Designing an antibody Fv against a DUF4440 protein

How can an antibody grip a surface where charged side chains, which are comfortable in water, lie beside small nonpolar patches and exposed backbone? That was the problem posed by this site on a DUF4440 domain-containing protein from Burkholderiaceae, formed by a short loop, neighboring strands and part of a helix.

The target sequence, possibly one domain of the protein, was: MQEDFQQAVEAIERVRCEATLGDDWTTLAQIFSNELAFVHSTGYVHDKIGYLDFLRTRVKTLRISRPASPTCKIMRGGVLVFGPIDQQMERRADAGIVNVSGWTTQLWTRNDNAWKLIHQQSTRRSE

The starting Fv was: VH: EVQLQESGPGLVKPSETLSLTCTVSGFSLTQYAVSWVRQPPGKGLEWLGVMTVSSRAAYNSVFKSRLTISKDNSKNQVSLKLSSVTAADTAVYYCARPGDEYDPRYYWGQGTLVTVSS VL: DIVLTQSPDSLAVSLGERATINCRASESLYADGINYLHWFQQKPGQPPKLLIYRASTRLSGIPDRFSGSGSRTDFTLTISSLQAEDVAVYYCHQSLNRPPTFGGGTKVEIK

This is the structural model for those sequences.
Amino acid sequence: MQEDFQQAVEAIERVRCEATLGDDWTTLAQIFSNELAFVHSTGYVHDKIGYLDFLRTRVKTLRISRPASPTCKIMRGGVLVFGPIDQQMERRADAGIVNVSGWTTQLWTRNDNAWKLIHQQSTRRSE
Amino acid sequence: EVQLQESGPGLVKPSETLSLTCTVSGFSLTQYAVSWVRQPPGKGLEWLGVMTVSSRAAYNSVFKSRLTISKDNSKNQVSLKLSSVTAADTAVYYCARPGDEYDPRYYWGQGTLVTVSS
Amino acid sequence: DIVLTQSPDSLAVSLGERATINCRASESLYADGINYLHWFQQKPGQPPKLLIYRASTRLSGIPDRFSGSGSRTDFTLTISSLQAEDVAVYYCHQSLNRPPTFGGGTKVEIK
């Protein structure tokens, strides 16, 4: 349970990052819970449909990486994932660049033997 | 200090190709996109297109059939070519860098007038 | 394409008086908590200069007599006390959808 859950969540977080970078909406839709709350570093909140639409129509992700391995905490009902993330996005309208160096806090839940992201919170890293 | 500067011929004959170069300094074309915007004399601003960080161009559909934007990252240059020009293409041509999350300023070149005349 | 309609086309205002410029968008510019509407000032022989971004946020270094308001489709630029250096053409600009577009401009003069 403990190490298997941590390894599974670390793997699916890598898949989430790769799918975001590759515009793989099908994989992202499978990963996201229908109850997803995605809180951007700007403070704006999307649900699952809103966030998928944002990625498809508003920004193109050019780079996404984790400069350090996230901490995973296994809890009743899920896995909390905390760590730094770096993202570079391009606005689709004018090609303006948005750079985010942030902290993410994620909650992953397991439904029917599939891991789903139910919450992601991003805060700008002061560094 | 971010700077953009347009250069190229100020006079182009009808039916020929308008060709301009934007030279940038203070940033890399691998980090930021550069747009082309023009302004006919006494008229408003028209967005022509953009050279993206990934070296793909995107165009205003009005100009798409005649417009080519390219870049050379090592020379810090973005080029504009507009084919089959007419008097309606007489304008001041600007290159510009869109703002980002931390500095919303649009950085503009000083502009260069291109006159299409026989 | 999102059409931006500015009014009036020109405006003559006495020195020290209020100037008001309107911009109407053909569709809402509000998305993701942001109004993607910006205001530029352009003086003769110069490139445009950003004054207000995201409808209401004044760029650092811009005098506080400039303010922006409005949301979605209806936006206003206000110069509370017109100065001689404010004689220029003012443009609204949207960055929500490609192609980014500009309003037709409003020429502001001293009466």

All structures here were modeled, so every effect on binding is a prediction and not a measurement. H: and L: mark the antibody's heavy and light chains, and target residues carry no prefix. Numbering is sequential along each chain.

In the starting model, the heavy chain and CDR-L3 gathered around the target's stretch from Glu90 to Val98. The light chain also reached the helix at Arg58, while L:Asp32 lay against Tyr44, His46 and Phe54.

The first step, L:L96F in CDR-L3, came out far ahead of the start in the prediction. Both leucine and phenylalanine rested against Arg58 and hydrogen-bonded to it through their backbone, and elsewhere H:Val53 lost touch with Leu62. The gain may reflect a better fit of the flat aromatic ring against arginine. This variant became the best design so far.

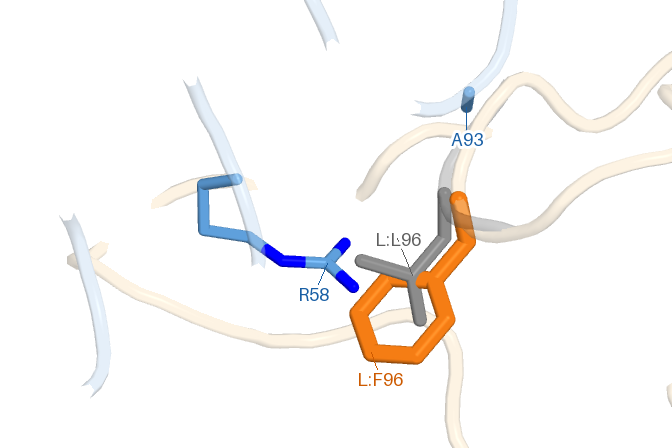
L:L96F is shown near Arg58 and Ala93, with the old side chain gray, the new one orange and target residues blue. In every panel, a dashed line is a polar contact in that particular model; some don't hold up in repeat predictions, and the text doesn't count them.

For L:Y36Q in CDR-L1, the predicted effect was negative. Tyrosine had only grazed Arg58, and glutamine found no lasting partner. So faint a contact hardly explained the setback. Tyrosine stayed.

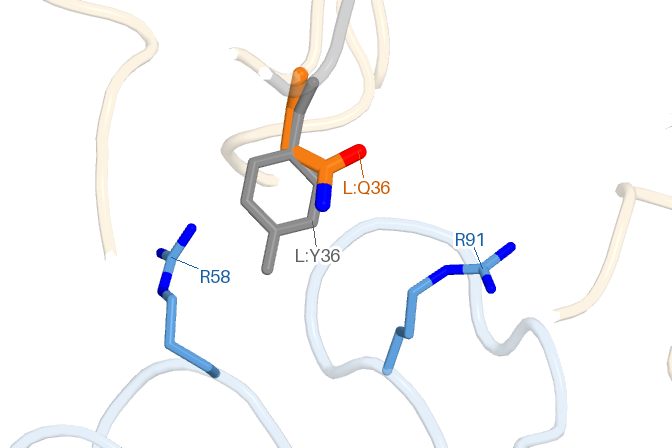
L:Y36Q is shown with Arg58 and Arg91.

H:T52N in CDR-H2 came out far behind in the prediction and was discarded. Threonine had leaned on Glu90, but the variant could not be placed reliably on the target, leaving the structural cause unknown.

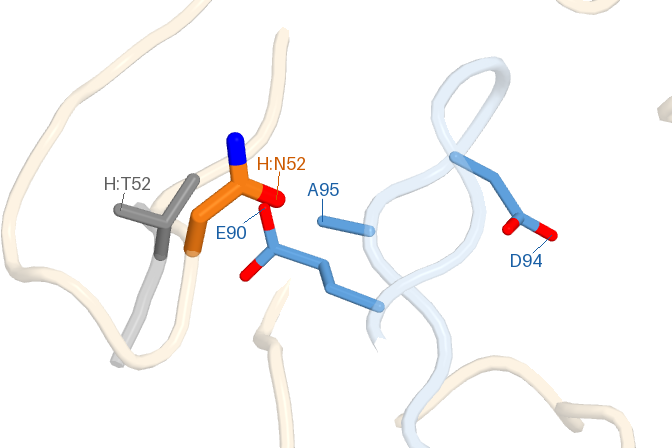
H:T52N is laid onto the earlier design's pose, beside Glu90, Asp94 and Ala95.

The CDR-H3 mutation H:D100L had a negative predicted effect. Aspartate had brushed Ile97, whereas leucine settled against Arg91. H:Pro98 gained contact with Asp94, but H:Thr52 parted from Glu90, suggesting a rearrangement that cost more than the new packing returned. Aspartate was retained.

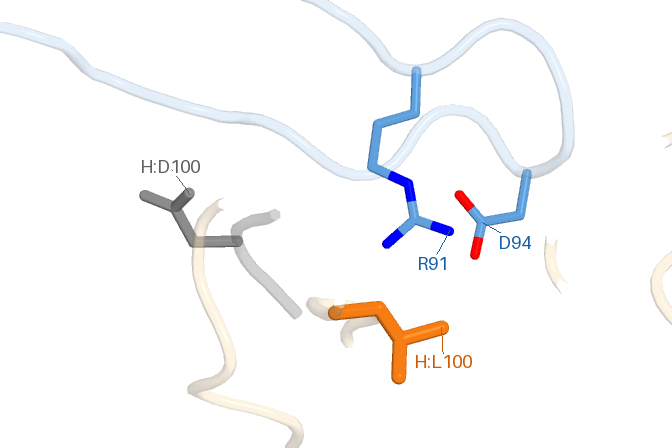
H:D100L is shown near Arg91 and Asp94, with the old binder laid onto the new pose.

Back in CDR-L3, L:F96E fell far behind the best design so far in the prediction. Glutamate kept the backbone hydrogen bond to Arg58 and replaced the ring's packing with a salt bridge. Although H:Tyr102 gained contact with Asn99, L:Asn97 lost its hydrogen bond to Arg58 and L:Asp32 left Tyr44. Charged groups must shed water to pair, and this arginine apparently favored a nonpolar face here. Phenylalanine remained.

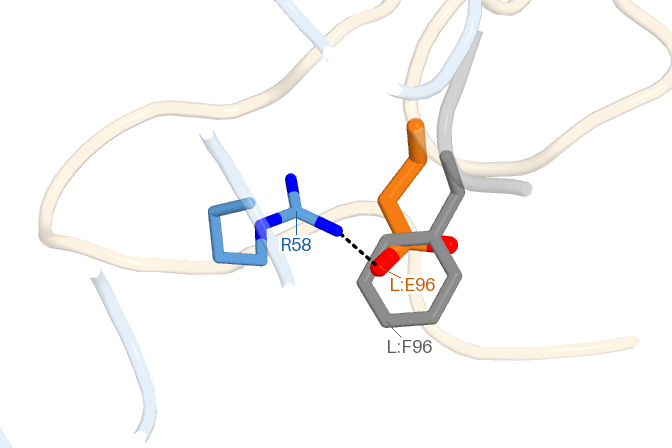
L:F96E is shown beside Arg58.

H:T52R in CDR-H2 left the prediction about level and was not adopted. Arginine preserved the packing against Glu90 and added a salt bridge, while L:Arg98 lost its hydrogen bond to the Ala93 backbone. These changes may have canceled. Since a long side chain was tolerated, size alone seemed an unlikely reason for asparagine's earlier result.

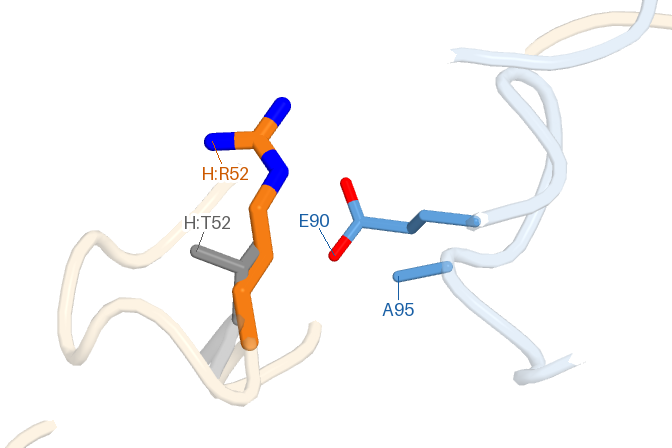
H:T52R is shown with Glu90 and Ala95.

With H:P98V in CDR-H3, the predicted effect was positive. Proline had touched Gly96, and valine reached both Gly96 and Asp94. Its branched side chain, or release from proline's backbone constraint, probably allowed a closer fit to the target's loop. The mutation was carried forward alongside L:L96F.

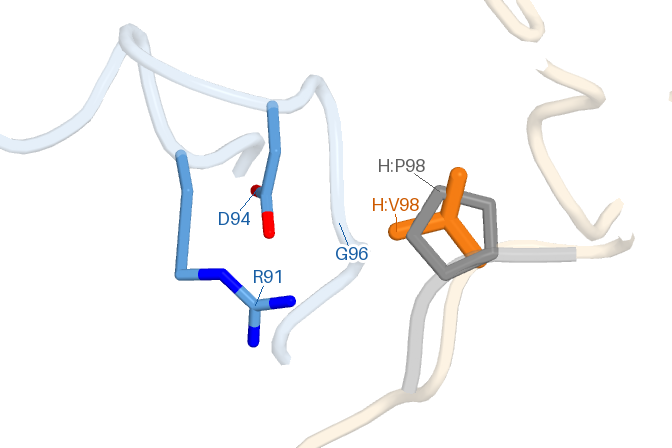
H:P98V is shown with Arg91, Asp94 and Gly96.

Next door, H:G99H came out behind in the prediction. The backbone hydrogen bond to Arg91 survived, and the imidazole added no contact, so the contacts offered no explanation. Glycine can adopt backbone angles that strain other residues, which may have mattered. It was kept.

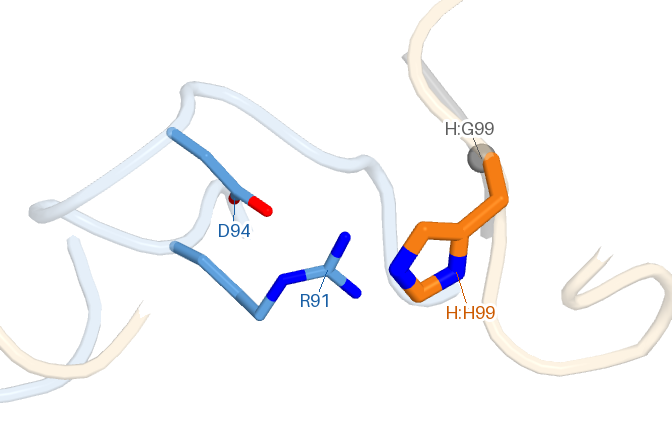
H:G99H is shown with Arg91 and Asp94.

The predicted effect of H:E101T, also in CDR-H3, was neutral. Threonine gave up glutamate's packing against Val98, but formed a backbone-to-backbone hydrogen bond with Ile97 and further bonds to the backbone of Ile97 and Asn99. The exchange seemed roughly even, and glutamate stayed.

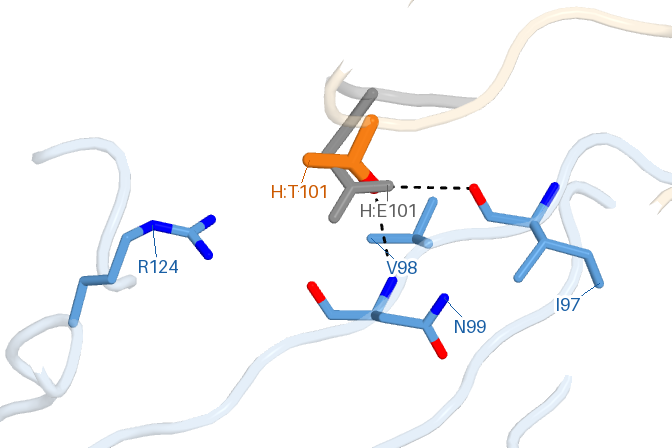
H:E101T is shown with Ile97, Val98, Asn99 and Arg124.

Farther along that loop, H:Y106N made little difference to the prediction and was set aside. Tyrosine had only skimmed Asp94, and asparagine held no stable contact, consistent with a peripheral position.

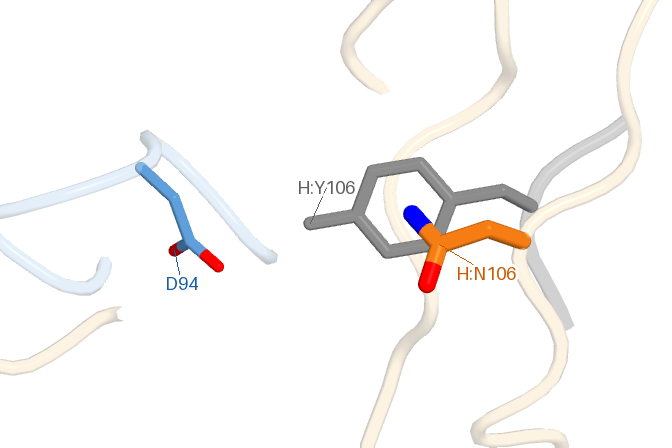
H:Y106N is shown near Asp94.

The next step, H:E101N, came out ahead in the prediction. Like threonine, asparagine paired its backbone with that of Ile97 and hydrogen-bonded to the Asn99 backbone, but it also preserved glutamate's contact with Val98. Elsewhere, L:Asp32 gained packing against His46, as did L:Tyr36 against Arg58. Adding hydrogen bonds without surrendering packing plausibly set asparagine apart. It joined the best design so far.

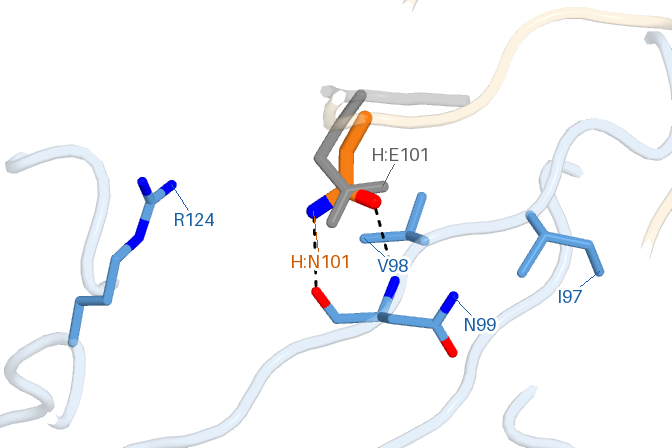
H:E101N is shown with Ile97, Val98, Asn99 and Arg124.

H:A33W in CDR-H1 had a strongly negative predicted effect. Alanine had sat against Ala95, and the tryptophan variant yielded no trustworthy pose. An indole may simply not fit where two small residues had met, though no reliable structure confirmed this. Alanine was retained.

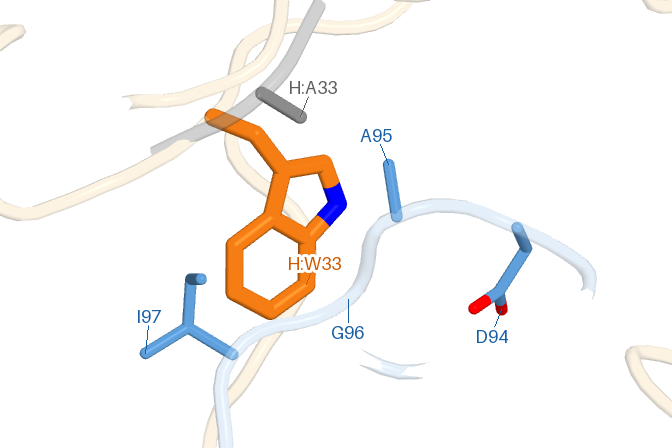
H:A33W is shown with Asp94, Ala95, Gly96 and Ile97.

In CDR-L1, L:Y36H came out about even in the prediction and was not kept. Tyrosine by now rested against Arg58, which histidine scarcely reached. Loosening that contact appeared to cost little.

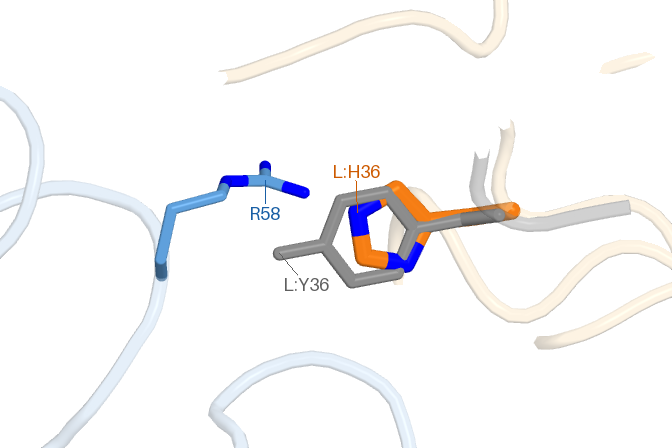
L:Y36H is shown beside Arg58.

At the same position, L:Y36E left the prediction essentially unchanged. Glutamate made only glancing contact with Arg58 and Arg91, while L:Ser95 gained packing against Asp94. Tyrosine stayed, although its ring seemed dispensable. The contacts did not reveal why glutamine, tested in an earlier design, had fared worse.

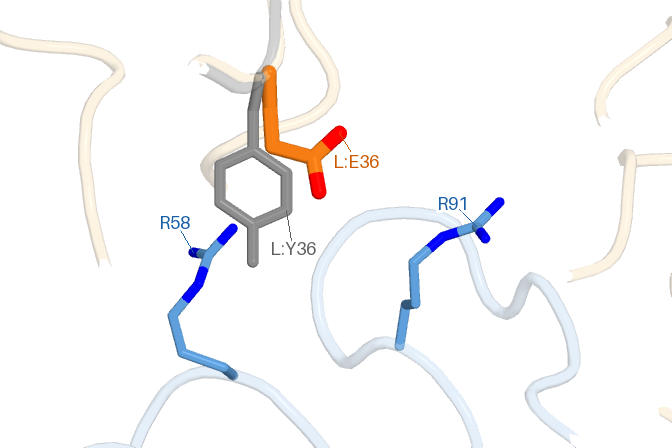
L:Y36E is shown with Arg58 and Arg91.

H:Y102D in CDR-H3 came out neither ahead nor behind in the prediction. Tyrosine had lain against Asn99 and hydrogen-bonded to its backbone. Aspartate instead formed a salt bridge with Arg124, and L:Asp32 lost its packing against His46. One set of interactions apparently substituted for another, and the mutation was not adopted.

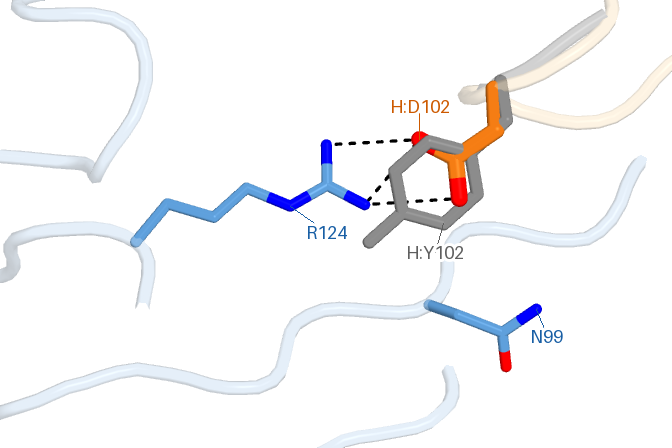
H:Y102D is shown with Asn99 and Arg124.

The best design overall combined L:L96F, H:P98V and H:E101N. It came out far ahead of the start in the prediction, and its interface was modeled with confidence.

Its sequence was: VH: EVQLQESGPGLVKPSETLSLTCTVSGFSLTQYAVSWVRQPPGKGLEWLGVMTVSSRAAYNSVFKSRLTISKDNSKNQVSLKLSSVTAADTAVYYCARVGDNYDPRYYWGQGTLVTVSS VL: DIVLTQSPDSLAVSLGERATINCRASESLYADGINYLHWFQQKPGQPPKLLIYRASTRLSGIPDRFSGSGSRTDFTLTISSLQAEDVAVYYCHQSFNRPPTFGGGTKVEIK

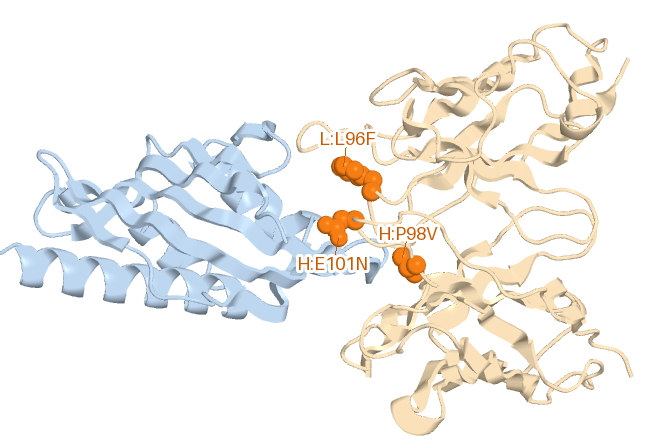
The final complex is shown with the target pale blue, the binder pale orange and side chains that differ from the start as orange spheres.

Taken together, the predictions favored an aromatic face at L:96 against Arg58, a compact branched side chain at H:98 against Asp94 and Gly96, and asparagine at H:101, bonding to the target's strand while still touching Val98. They also favored keeping H:Ala33 and H:Gly99 small, aspartate at H:100, and threonine or arginine at H:52 beside Glu90. L:Asp32, L:Asn97 and L:Arg98 supplied further hydrogen bonds but were never varied, while L:36, H:102 and H:106 tolerated some change.

The predictions argued against bulky rings at H:33 and H:99, asparagine at H:52, leucine at H:100, glutamine at L:36 and glutamate at L:96. Despite the site's many charges, no mutation that added a salt bridge improved predicted binding. The favored changes preserved existing packing at the mutated position and built on it.